The surface this binder covers on large ribosomal subunit protein uL10, from Alphaproteobacteria, is mostly helical and rich in leucine, isoleucine and valine. Loops beside the helices offer backbone groups for hydrogen bonds, and a few charged side chains border the greasy patches.

The target sequence is: MNRKQKEELVDTLHKYFVDSSSIIVTHINGLTVSQSTELRTIMRNSNCKFKVTKNRIAKLALKKTKYEYLENLFNGPTAIGLSEDTILPAKLLVKFAKESEKITIIGGGLPSKSLSVDEINNLANLPSLDEVRSKLIGLVNGSAEKLLRTVVEPSTGLTRILNMKKS

The starting design, an 81-residue minibinder with four helices, is: SSRAVIAVYRRQLLEALRDDPDPLLSDMARFVLERSDQLGHGDDPDGQLRRYLAALDEYGAAHPEMRPAADALRQALRAGQ

Computed backbone of the complex, before any changes:
């Protein structure tokens, strides 16, 4: 890979970091071709990206982004999941890591907000937009009062559905 | 903090629901987003309750079909529910 190609790879990855609302960093150890294909398909179907990273390239691409603090995670056999969705990379990668010892969650973040492994696991338990929407549609036909409480109440509504264990 | 993460997630959900094809969900999400400053503050519990009750009254006035639900919820909240 010549200098020009390396710079283009850094620029491309930099744009992905700038545009992402969440990034999860993993270690990959001996993932089979079949498992890798399955993971990439699952991620793509949810409009997420999964990228095996060269640590030096990732560290350069992080500079001048709201994810610069992730630099210290890029050691060993790294790969990243990223999306414009706040929780989907965490949900998909935590699920896959529970089913396979070959992928390990190392850390991650939201723009300017670092996430510990425990926080990532908690984030993965939050319902997706589709799950929340399905529940709200059920309330449209069931209980208008519960619908209003869920959507409008700032301290208990959507937050109560999303309420996670204390850190 | 976990509170900051949940706030980002909640805003993302509301922004997505604002564009929902179901007009009840989109109207409710838009209503909440337009009032995020007054509905989102938790430093004054009595003031927060008053603002929430006022928002429900306003919503019920704008959506007569939802007025009974809004009034029932306001009554429950006043009773400490």

Each design below edits the template, meaning the best design so far. Every structure, and every gain, loss or tie, is a computed estimate rather than a measurement.

The first design combines Y9L and D20Y, and it is far less likely to bind, by the model. In the template, Y9 on helix 1 lies against target I87, L126 and P127 and hydrogen-bonds to the P127 backbone, while the binder's loop residue D20 forms a salt bridge with target R133. Leucine lacks the hydroxyl and tyrosine lacks the charge, so both polar links are probably lost, though no reliable pose emerges to show it.

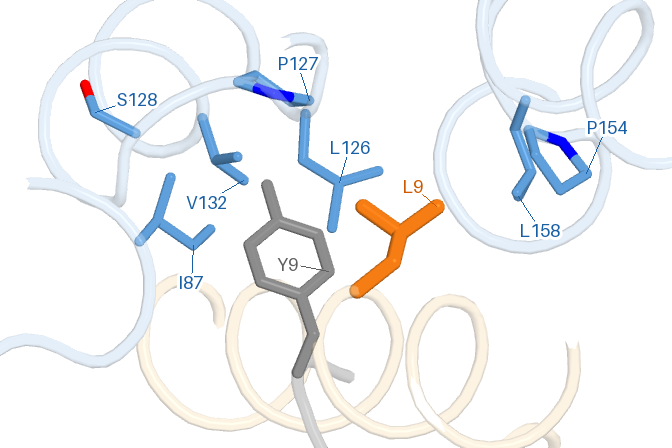
Y9L near target I87, L126 and P127, with the old side chain gray, the new one orange and target residues blue. These views use one predicted model apiece and draw its polar contacts as dashes; only those that persist from model to model count as bonds in the text.

S1W with L25M is predicted to diminish binding sharply. Binder S1 only grazes the target, whereas L25 on helix 2 rests on target L136 and I137. A flexible methionine may fit that patch poorly, but the new complex is too uncertain to separate the edits.

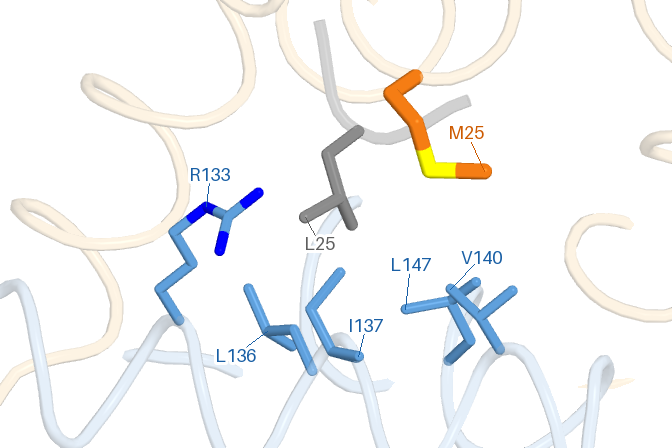
L25M laid onto the template's pose, beside target L136, I137 and V140.

Pairing Y9V with L39W is expected to reduce affinity greatly. Binder V9 touches target T86, I87 and L162, but gives up L126, P127 and the backbone hydrogen bond. The binder's Q12 also loses its bond to the target T86 backbone. W39 on helix 2 sits more firmly against target V152 and P154 than leucine does, apparently without making up the difference.

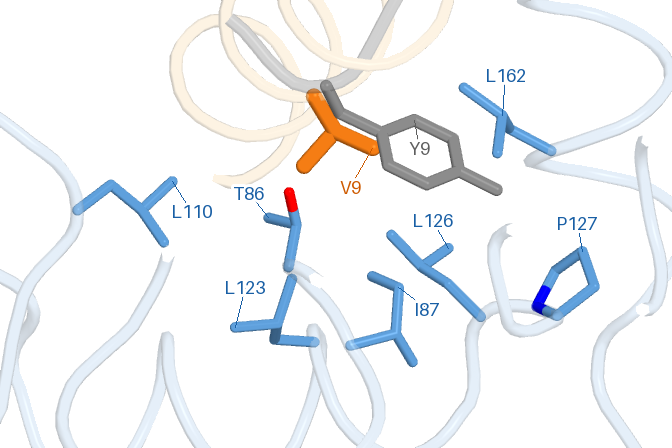
Y9V among target T86, I87, L126 and P127.

L13Y and L17E, both on helix 1, make the design less likely to bind, by the model. Y13 keeps leucine's partners, target L129 and V132, but E17 hardly reaches target L136, and the binder shifts. A carboxylate is plausibly a poor neighbor for that nonpolar side chain, although the larger ring at position 13 may contribute.

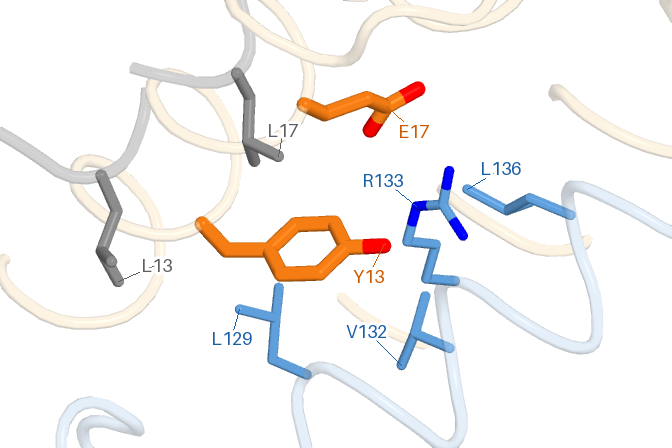
L13Y and L17E near target L129, V132 and L136, with the old binder laid onto the new pose.

Next come L25H and V32I on helix 2, predicted to diminish binding severely. In the template, L25 meets target L136 and I137, and V32 meets target V151 and V152. The variant cannot be placed with confidence. A polar histidine on a hydrophobic patch seems the likelier culprit, since V32I adds just one carbon.

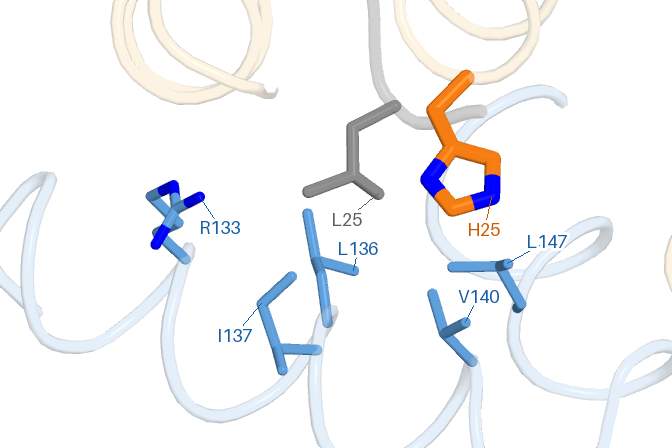
L25H laid onto the template's pose, near target R133, L136 and I137.

With P21E and M66V, a large drop in affinity is expected. The binder's P21 merely brushes target R133, and M66 on helix 4 lies against target A144 and L148. Removing proline could loosen its loop, and valine is shorter and less suited to a helix, but there is no dependable pose to check either idea.

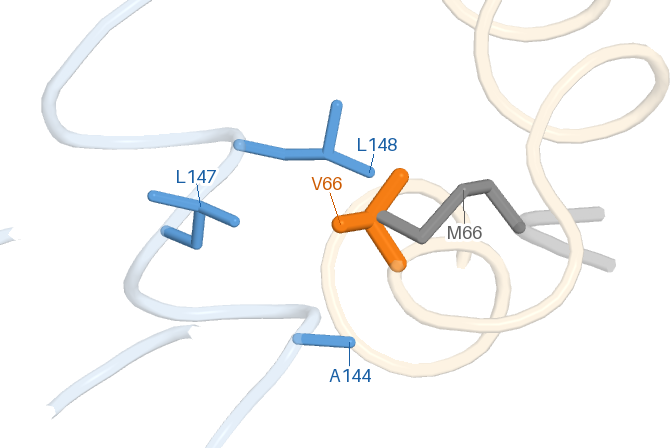
M66V laid onto the template's pose, beside target A144, L147 and L148.

S2M plus R10F leaves predicted binding about the same. Binder M2 reaches target E119 and N122, where serine has no steady partner, while F10 loses arginine's contact with target P154. The pose shifts, and gains and losses may cancel. The starting design remains the template.

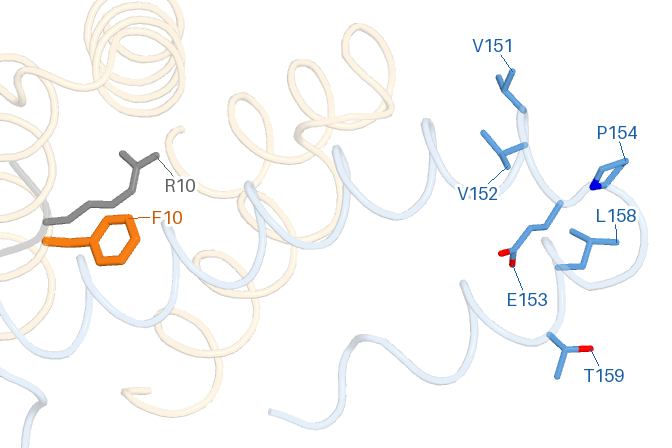
R10F with target E153, P154 and L158.

S2M with L25I is expected to enhance affinity. M2 now lies against target E119 and L123, and I25 keeps leucine's hold on target L136 and I137. As the binder shifts, its Y9 gains contact with target T86 and a hydrogen bond to the target L129 backbone, while helix 1 lets go of target P154 and L158. The new seating may explain the gain, though neither edit is tested alone. This design becomes the template.

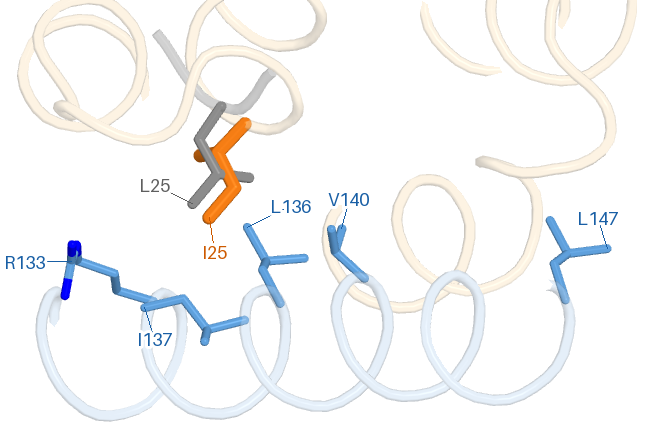
L25I beside target L136, I137 and V140.

Adding L13W and A79L makes the design much less likely to bind, by the model. W13 extends beyond target L129 and V132 to P127 and S128, and L79, in the binder's last loop, touches target P127 as alanine does. However, binder Y9 loses its bond to target L129. The bulky indole may be crowding the segment that tyrosine recognizes.

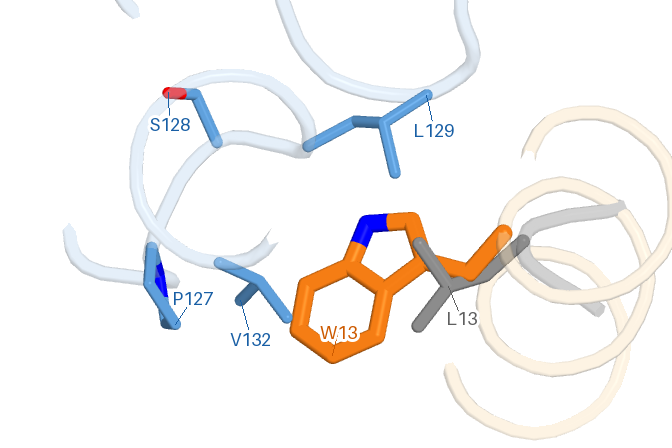
L13W with target P127, S128, L129 and V132.

S1Q together with M2W is predicted to diminish binding steeply. The template's S1 only skims target K113, but M2 fits against target E119 and L123. No trustworthy pose results, so it is only an inference that a rigid tryptophan cannot settle where methionine does.

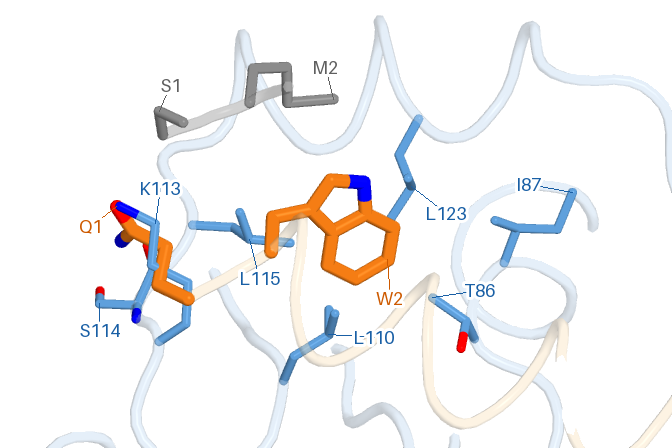
M2W and S1Q laid onto the template's pose, near target K113, L115 and L123.

The combination of S1K and A79V is expected to reduce affinity. Like serine, K1 makes only glancing contact. V79 adds target L126 to alanine's contact with P127, yet binder Y9 again loses its bond to the target L129 backbone. That bond may matter more than the extra packing.

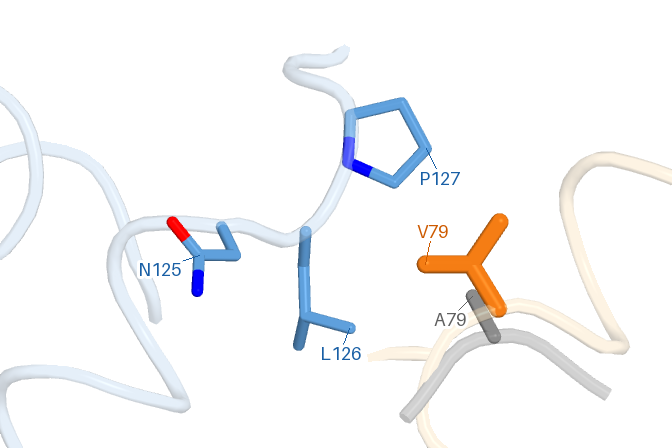
A79V beside target N125, L126 and P127.

By the model, a design carrying M2L and P21S is far less likely to bind. L2 retains target E119 but loses L123, and the new serine in the binder's loop lacks even proline's light touch on target R133. The binder moves, and its Y9 and Q12 lose hydrogen bonds to the backbones of target L129 and E84, respectively. Either shorter reach at position 2 or a floppier loop could be responsible.

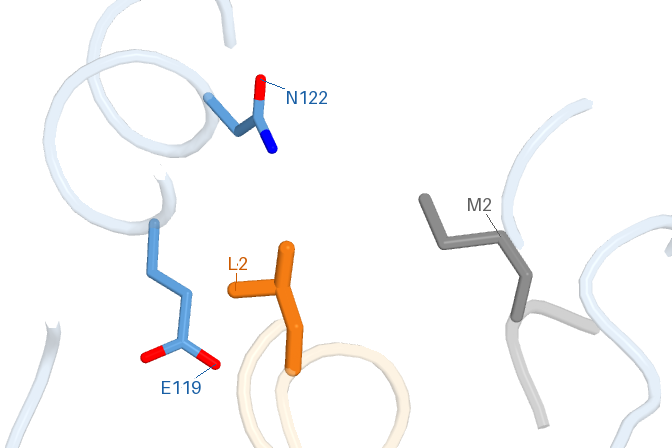
M2L near target E119 and N122, with the old binder laid onto the new pose.

I6W with Y9V is predicted to diminish binding greatly. W6 rests on target L126, which isoleucine scarcely reaches. In the shifted pose, though, V9 keeps only target T86, giving up I87 and the hydrogen bonds to P127 and L129. Every design replacing Y9 has fared badly, each with a different second edit, which suggests that tyrosine's length and hydroxyl matter.

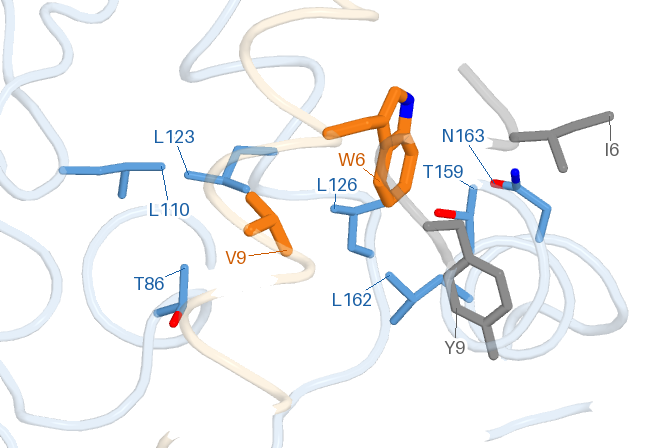
Y9V and I6W near target T86, L123 and L126, with the old binder laid onto the new pose.

Together, A76I and A79L are predicted to boost binding. I76 on helix 4 puts a larger hydrophobic group against alanine's partner, target V132, and L79 spans target L126 as well as P127. Fuller coverage of this nonpolar patch is a reasonable explanation. Since A79L is tolerated here, L13W looks the likelier cause of the earlier loss. Both new edits join the template.

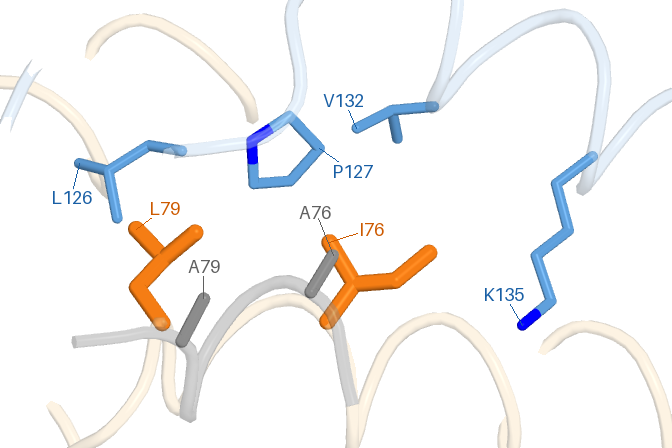
A76I and A79L with target L126, P127, V132 and K135.

L24K and E65L leave expected affinity essentially unchanged. K24 on helix 2 still touches target V140, presumably through its hydrocarbon stem. L65 on helix 4 meets target S143 and L147 and makes a backbone hydrogen bond to S143, where glutamate has no lasting contact. The added contacts do not explain the tie, and neither edit is kept.

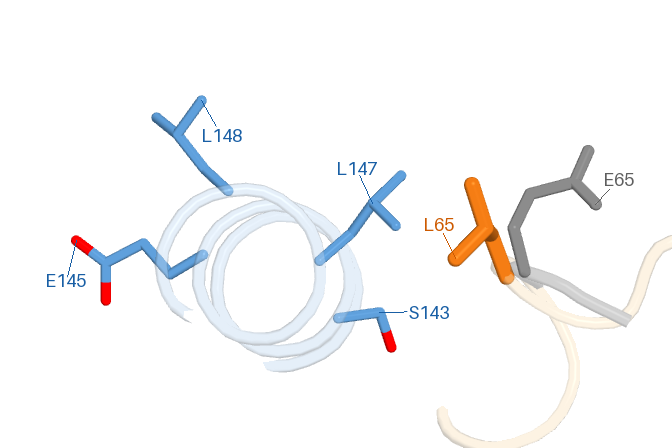
E65L near target S143, E145 and L147.

Q12R with A29V is expected to reduce affinity substantially. The template's Q12 nestles against target D85 and T86, hydrogen-bonding to the backbones of target E84 and T86 and to the T86 side chain. R12 trades this network for a bond to target S21. Binder position 29 has no steady target contact either way, so the loss of glutamine's compact amide is the likelier cause.

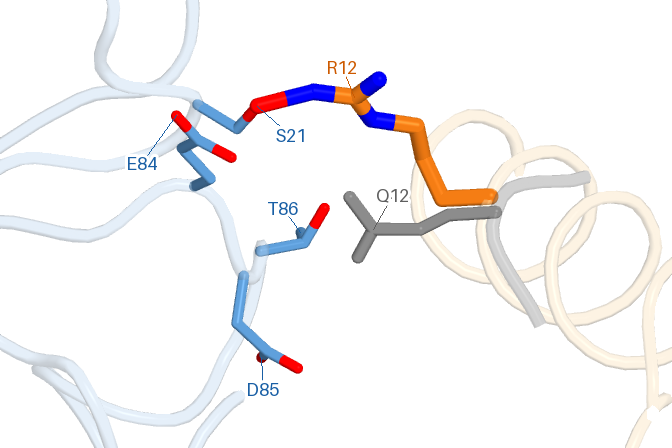
Q12R with target S21, E84, D85 and T86.

V5D and I76G make the design far less likely to bind, by the model. Binder V5 sits among target L110, L115 and L123. Aspartate keeps only L110 of these, although it gains a salt bridge with target K113. G76 abandons target V132 and may destabilize helix 4. The new charge pair apparently cannot repay the lost hydrophobic packing.

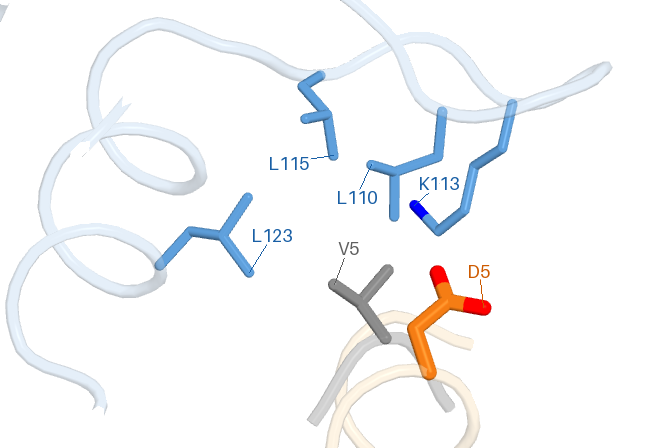
V5D among target L110, K113, L115 and L123.

The best design overall carries S2M, L25I, A76I and A79L. By the model it is far more likely to bind than the start, and its interface is predicted with confidence.

Its sequence is: SMRAVIAVYRRQLLEALRDDPDPLISDMARFVLERSDQLGHGDDPDGQLRRYLAALDEYGAAHPEMRPAADALRQILRLGQ

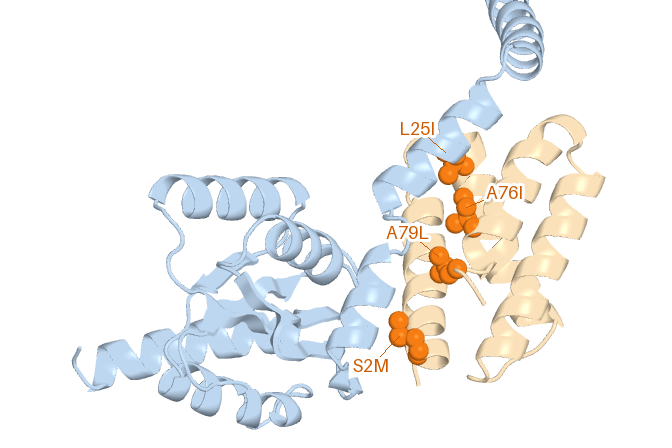
The whole final complex, with the target pale blue, the binder pale orange and side chains that differ from the start as orange spheres.

The predictions favor a binder with two polar anchors on helix 1: tyrosine at position 9 for the backbone of target P127 and L129, and glutamine at position 12 for the target's E84 to T86 loop. Ahead of these, they favor a flexible methionine at position 2 against target E119, N122 and L123, and valine at position 5 in the target's leucine cluster.

Along the target's nonpolar stretch from L126 to V140, the preferred binder side chains are aliphatic: leucines at 13, 17 and 79, and isoleucines at 25 and 76. The best design also retains D20 for the salt bridge to target R133, along with P21 and M66.

Because the edits come in pairs, the warnings are inferences. The predictions disfavor replacing either anchor, putting large aromatic rings at binder positions 2 or 13, and placing charged or polar groups at 5, 17 or 25. Even the mild M2L and L25M appear in designs with much weaker predicted binding, and extra packing does not seem to compensate when the anchors lose their hydrogen bonds.